Mutational analysis of a nanobody modelled against spectrin beta chain

Target, spectrin beta chain from Rhabditida: MMRRWEDRWEYLQLTRSMRLGDTSDLFRFMIMVRDLLLWMNEVKREMTSQERPKDVSGVELLMNNHQSLKAEIDAREENFNACISLGRDLLNRKHYASSEIEKKLIKLTTERAEMMRRWEDRWEYLQLSEFLIIRNFERTTSQLTEWQ

Starting nanobody, numbered sequentially along the chain: QVQLVESGGGLVQAGGSLRLACIASGRTSDIPIRAWFRQAPGKEREFVAAIGGSGDITYYGESVKGRFTISRDNAKNTVYLQMNRLKPEDTAVYFCAARGFTPGSVYRSTSYKFWGQGTQVTVSS

This is the structural model for those sequences.
Amino acid sequence: MMRRWEDRWEYLQLTRSMRLGDTSDLFRFMIMVRDLLLWMNEVKREMTSQERPKDVSGVELLMNNHQSLKAEIDAREENFNACISLGRDLLNRKHYASSEIEKKLIKLTTERAEMMRRWEDRWEYLQLSEFLIIRNFERTTSQLTEWQ
Amino acid sequence: QVQLVESGGGLVQAGGSLRLACIASGRTSDIPIRAWFRQAPGKEREFVAAIGGSGDITYYGESVKGRFTISRDNAKNTVYLQMNRLKPEDTAVYFCAARGFTPGSVYRSTSYKFWGQGTQVTVSS
Repeated sequence: MMRRWEDRWEYLQLTRSMRLGDTSDLFRFMIMVRDLLLWMNEVKREMTSQERPKDVSGVELLMNNHQSLKAEIDAREENFNACISLGRDLLNRKHYASSEIEKKLIKLTTERAEMMRRWEDRWEYLQLSEFLIIRNFERTTSQLTEWQ
Repeated sequence: QVQLVESGGGLVQAGGSLRLACIASGRTSDIPIRAWFRQAPGKEREFVAAIGGSGDITYYGESVKGRFTISRDNAKNTVYLQMNRLKPEDTAVYFCAARGFTPGSVYRSTSYKFWGQGTQVTVSS
């Protein structure tokens, strides 16, 4: 029970100190989210290539580059986990920016899932492209043998 | 054990309204996000709406935006779906779902760990 204005002053100073610490953690959280979202935008841009492979060597190069991108994504897993943990911790403290923190957490997890889905879709496209290129090469080679 | 129980489904004329409720029980502090999905016969589950733990942040499927409103009452651990201007295309079993901040899209059913058994909504023309 708040009994006197002197007790209220001490309460306000404690609340201000806690708020300053929470603001520092919020700033760190927002930087981590920004950096991850920017990086995911770059990954999505890399996967939007309009380059169409024309031979086996070309498609294999694209597949190798795509697997390197997967390794880069996997290497960021700890960064995602740390960011999510900080956001959860801020929510558990009933931070004054809880709605914005929750919004960023939902955006972060949603954008990561969409990035991974795009990676899988492109991988399937590249595998199909390789299969078709090899099949077309085998058919063309058969036709040349028959003609001779 | 977390349990989600839907109610409020039924038969309604096109243009009418229904209000669905989903009561959560058990340990729900780690799964603050609630959502509604629907499934018509022979179709995949479709995202309808989602709401954050505070109730301030909402998401809607394009086909229901402007007609449906998701809300929650945390004192009752209940989430609601107000469905207005119902169309025959809204006919489906409506499912309540819950998740935390684990990896996964808020729009994708595979991102939700806990599910209710569903309530039927039928919109007649």

All structures and binding outcomes described here are computed rather than measured.

1. S54Q/F101Y is predicted to improve binding and becomes the parent sequence. In CDR3, Tyr101 keeps the phenylalanine's contacts with target Arg88, Leu91, Glu102, Leu105 and Ile106, and adds a hydrogen bond to Glu102. In CDR2, Gln54 lies against target Ser98 and Glu102, bonding to the latter through backbone. Binder Asp30 also gains a salt bridge with target Arg88. This variant cannot separate the two mutations' contributions.

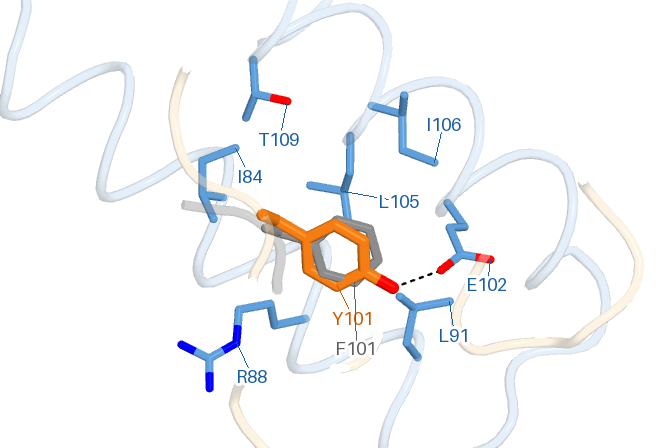
F101Y among target Arg88, Leu91, Glu102, Leu105 and Ile106, with the old side chain gray, the new one orange and target residues blue. In every panel, a dashed line is a polar contact in that particular model; the text follows the consensus of the predictions, so the two can differ.

2. G52T/Y101D/S105R is predicted to impair binding severely, and no reliable complex emerges. Binder Gly52 and Ser105 only graze target Glu102 and Thr110, respectively, in the parent. Asp101 would replace a well-packed ring with a negative charge near target Glu102, a plausible cause, although either of the other mutations could contribute.

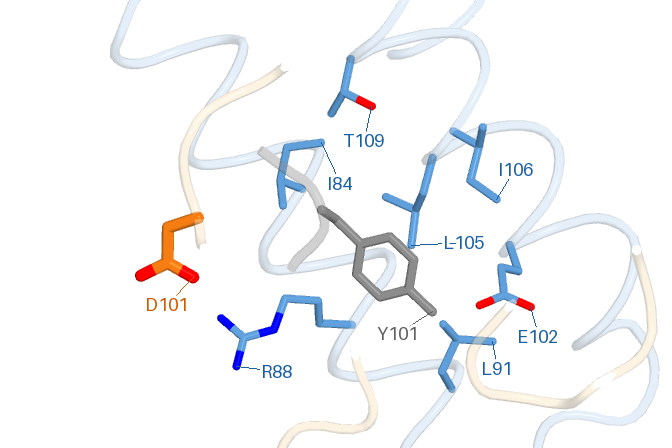
Y101D laid onto the parent pose, with target Arg88, Leu91, Glu102, Leu105 and Ile106.

3. With D30W/T102M/G104I, predicted binding is greatly impaired, and the nanobody cannot be placed with confidence. The mutations remove the CDR1 salt bridge to target Arg88 and enlarge two CDR3 residues beside target Thr109. Binder Thr102 makes only marginal contact there, whereas Gly104 forms a backbone-to-backbone hydrogen bond that added bulk might disrupt.

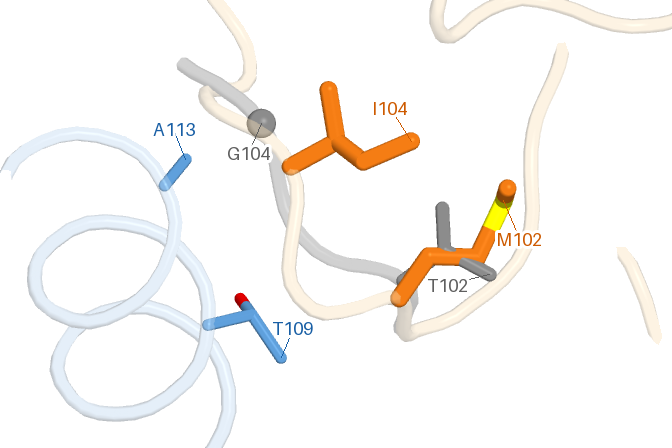
G104I and T102M near target Thr109 and Ala113.

4. The CDR3 mutation K113E is predicted to improve binding and is carried forward. Neither lysine nor glutamate at this position makes persistent contact with the target, so the contacts do not explain the gain. An indirect effect on loop conformation or overall charge is possible.

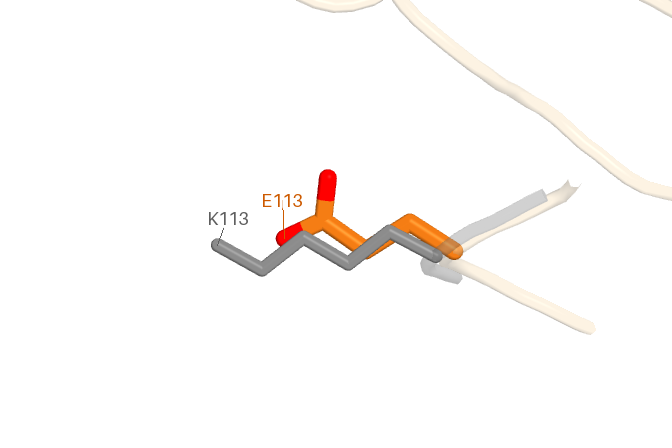
K113E, with no target residue close enough to be drawn.

5. G52Q is predicted to impair binding sharply, leaving no trustworthy model of the complex. Binder Gly52 sits at the edge of contact with target Glu102, next to the CDR2 residues that hydrogen-bond to it. Glutamine probably needs more room than this position offers.

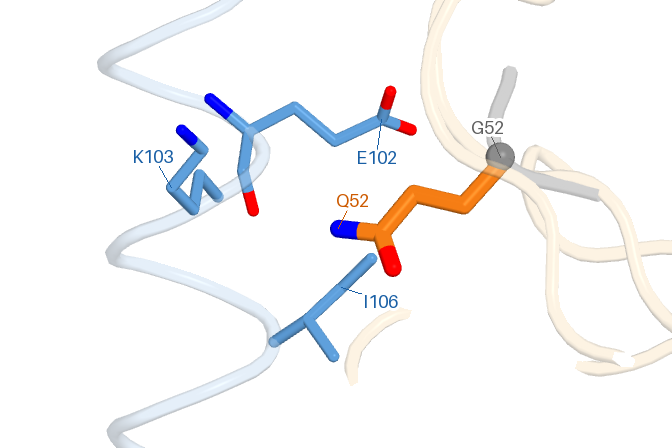
G52Q laid onto the parent pose, near target Glu102, Lys103 and Ile106.

6. A large impairment of binding is predicted for D30R, and the binding mode becomes uncertain. The parent's Asp30 pairs with target Arg88. Reversing the charge would both remove that salt bridge and bring two positive side chains together, which may account for the result.

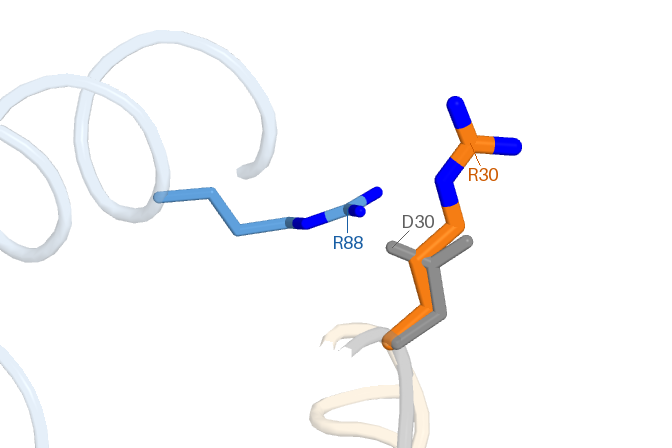
D30R laid onto the parent pose, beside target Arg88.

7. P103D leaves predicted binding essentially unchanged and is not retained. The CDR3 proline only brushes target Phe80, Thr109, Arg112 and Ala113, while the aspartate forms a salt bridge with Arg112. Binder residues 104 to 106 also gain contacts, but the Asp30 salt bridge and Gln54's contacts with target Glu102 disappear, so gains and losses may cancel. The Asp30 bridge itself appears dispensable.

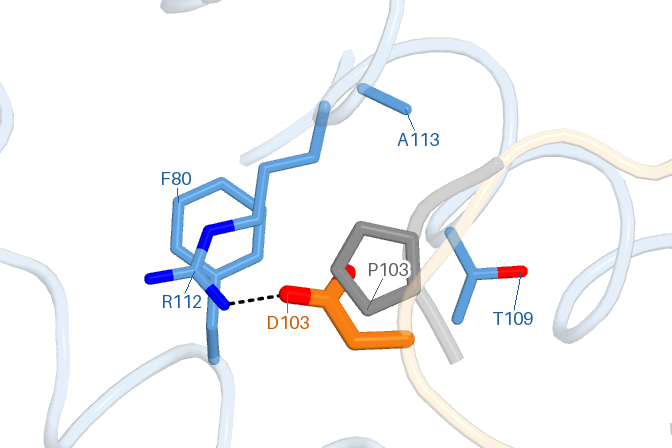
P103D near target Phe80, Thr109, Arg112 and Ala113.

8. The reversion Y101F is predicted to impair binding markedly. Phenylalanine still contacts target Arg88, Leu91, Glu102 and Leu105, but loses Ile106 and the hydrogen bond to Glu102. Binder Gln54 and Ile57 also stop packing against target Glu102, and new contacts from binder Val106 do not compensate. Since only a hydroxyl is removed, this group appears to help seat both loops, and F101Y probably contributed to the gain in variant 1.

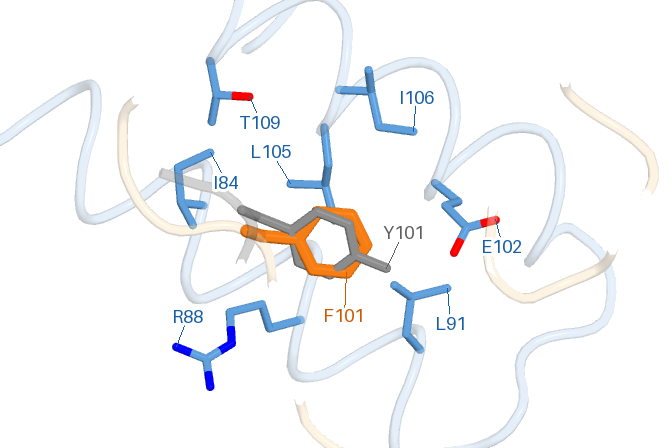
Y101F among target Arg88, Leu91, Glu102, Leu105 and Ile106.

9. For Q54S/I57V/P103I, improved binding is predicted, and this variant becomes the parent sequence. Ile103 turns the proline's glancing contacts into packing against target Ile84, Arg112 and Ala113, a site whose aliphatic surfaces should suit a branched hydrophobic residue. The restored Ser54 hydrogen-bonds to target Glu102, and the shorter Val57 keeps target Lys103 but no longer reaches Glu102. Binder Val106 and Tyr107 gain contacts along the target helix, while the Asp30 salt bridge is lost. Ile103 is a plausible contributor, but its effect is not isolated.

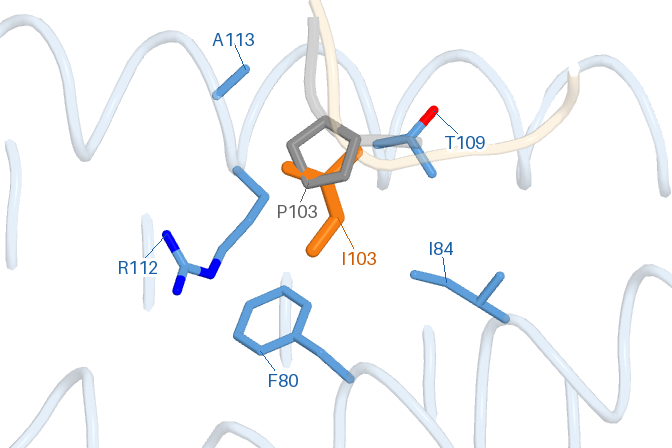
P103I near target Phe80, Ile84, Thr109, Arg112 and Ala113.

10. S105A makes no appreciable difference to predicted binding, and the parent is kept. The CDR3 serine's hydrogen bond to target Glu114 gives way to simple contact from alanine, and binder Tyr107 also reaches Glu114. The hydrogen bond thus seems to add little, or to be replaceable by packing.

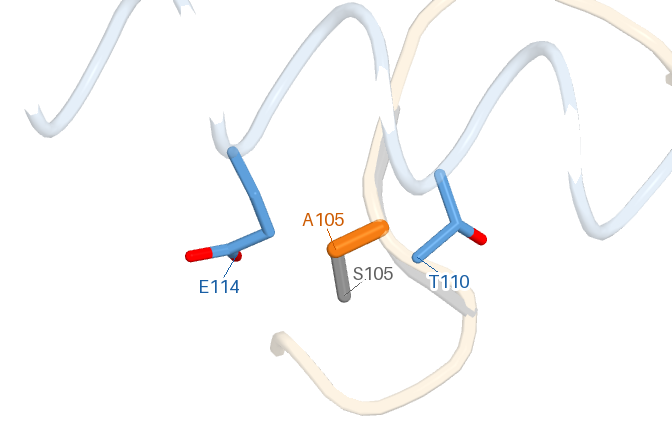
S105A beside target Thr110 and Glu114.

11. G104T is predicted to impair binding drastically, with no dependable placement on the target. The parent's Gly104 hydrogen-bonds to target Thr109, main chain to main chain. Such a close approach probably leaves no space for a branched side chain, or requires a backbone conformation that glycine adopts most easily.

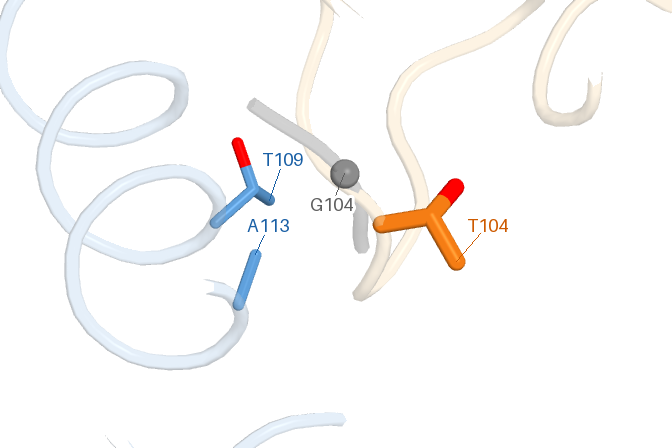
G104T near target Thr109 and Ala113.

12. Predicted binding is about the same with G52A, which is not adopted. The added methyl group rests against target Glu102, and binder Ser54, Ile103 and Gly104 gain contacts with target Glu102, Thr109 and Thr110, respectively. Binder Tyr101 loses its hydrogen bond and packing with Glu102, so that interaction can apparently be offset. Position 52 seems to have room for alanine, though not for glutamine.

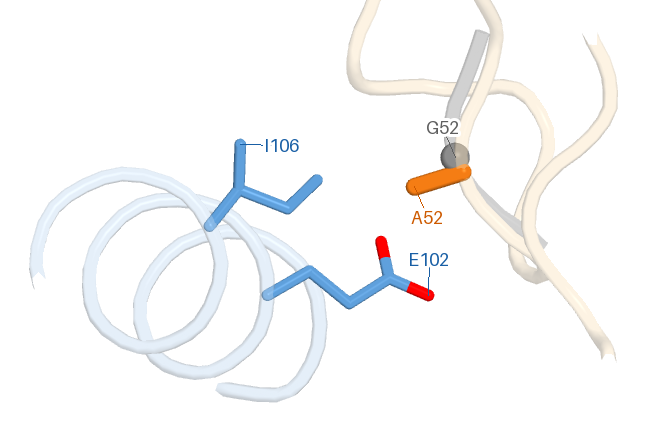
G52A near target Glu102 and Ile106.

13. P32F is predicted to impair binding and is set aside. The CDR1 proline has no lasting target contact, whereas phenylalanine reaches target Glu102, Leu105 and Ile106, all partners of binder Tyr101. The gains seen at binder residues 54, 103 and 104 in variant 12 recur, but both Tyr101 and Gly53 now lose their hydrogen bonds to target Glu102. The new ring probably crowds a site that is already occupied.

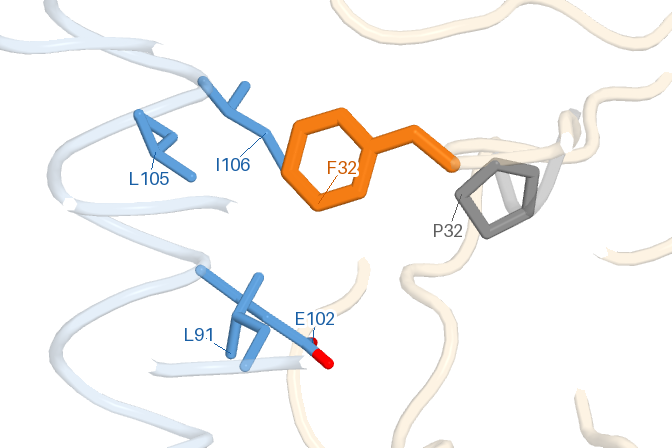
P32F near target Leu91, Glu102, Leu105 and Ile106.

14. The combination G53V/S54T/Y107T impairs predicted binding and is not carried forward. Val53 preserves the backbone hydrogen bond to target Glu102, and Thr54 bonds to that residue while packing against it and target Ser98 and Ser99. In CDR3, however, Thr107 loses the tyrosine's contact with target Thr110, and Ile103 no longer reaches target Ile84. These losses may outweigh the added CDR2 contacts, although no single mutation can be held responsible.

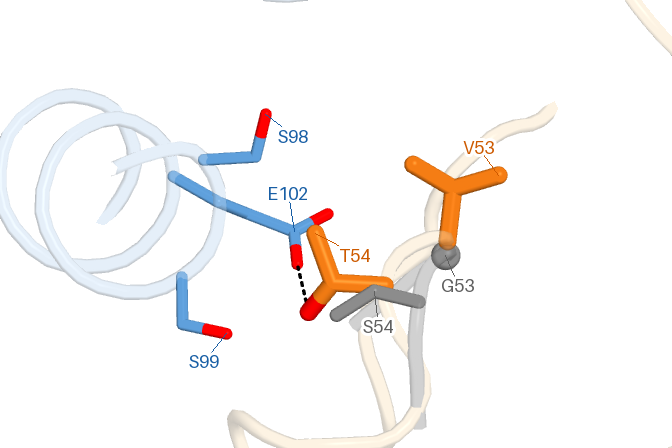
S54T and G53V near target Ser98, Ser99 and Glu102.

15. Y101L/I103L is predicted to impair binding substantially. Leu101 retains only target Leu105 of the tyrosine's five partners and loses the hydrogen bonds to Arg88 and Glu102. Leu103 contacts only target Arg112, leaving Ile84 and Ala113. The binder also loses the Gly104 bond to target Thr109 and the Arg108 salt bridge to target Glu114. Hydrophobicity alone seems insufficient, with side-chain shape mattering at one or both positions.

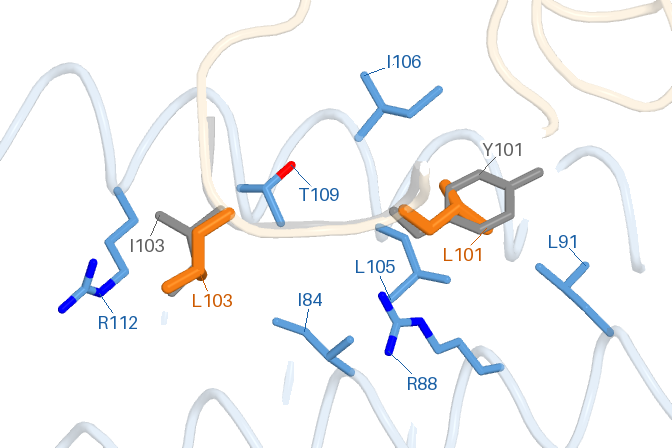
Y101L and I103L near target Ile84, Arg88, Leu91, Leu105, Ile106 and Arg112.

16. For G104R, the prediction is a severe impairment of binding, without a credible bound arrangement. Arginine replaces the glycine whose backbone bonds to target Thr109. Threonine alone, and isoleucine in combination, fare similarly, which suggests that the difficulty lies in accommodating a side chain of this size range, whatever its charge.

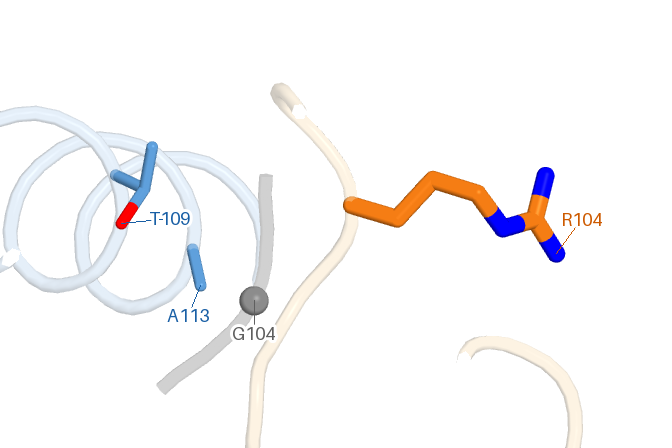
G104R near target Thr109 and Ala113.

The best design overall is variant 9, which carries I57V/F101Y/P103I/K113E relative to the start. Its interface is modelled with confidence, and its predicted binding is far better than that of the starting nanobody.

Final sequence: QVQLVESGGGLVQAGGSLRLACIASGRTSDIPIRAWFRQAPGKEREFVAAIGGSGDVTYYGESVKGRFTISRDNAKNTVYLQMNRLKPEDTAVYFCAARGYTIGSVYRSTSYEFWGQGTQVTVSS

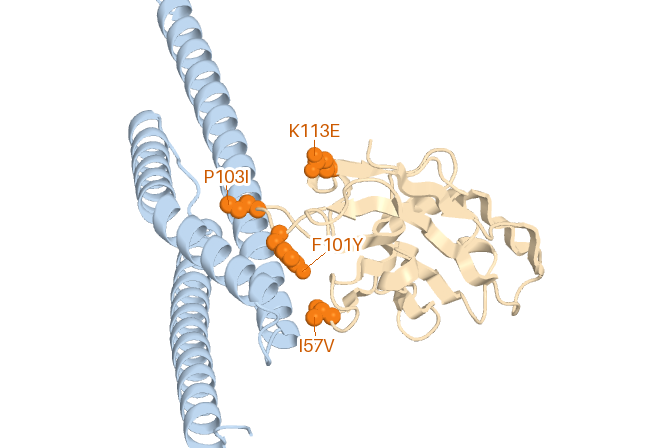
The whole final complex, with the target pale blue, the binder pale orange and side chains that differ from the start shown as orange spheres.

On this helical surface, the predictions favor tyrosine at binder position 101, its ring spanning target Arg88, Leu91, Leu105 and Ile106 and its hydroxyl available to Glu102. Binder Gly53 and Ser54 supply further hydrogen bonds to that glutamate. The favored design sets Ile103 against target Ile84, Arg112 and Ala113, and keeps Gly104 for close backbone approach to target Thr109. Binder Ile33, Tyr59 and Val106 cover target Ile106, Val57 meets target Lys103, Tyr107 meets target Thr110, and Arg108 pairs with target Glu114. Serine or alanine serves at binder position 105 and glycine or alanine at 52, while glutamate is preferred to lysine at 113 despite making no steady contact.

The predictions disfavor replacing binder Tyr101 or Gly104, and placing a large residue at position 52, phenylalanine at 32, or arginine at 30 opposite target Arg88. Added contacts appear to help only when they do not come at the expense of the existing CDR2 and CDR3 interactions.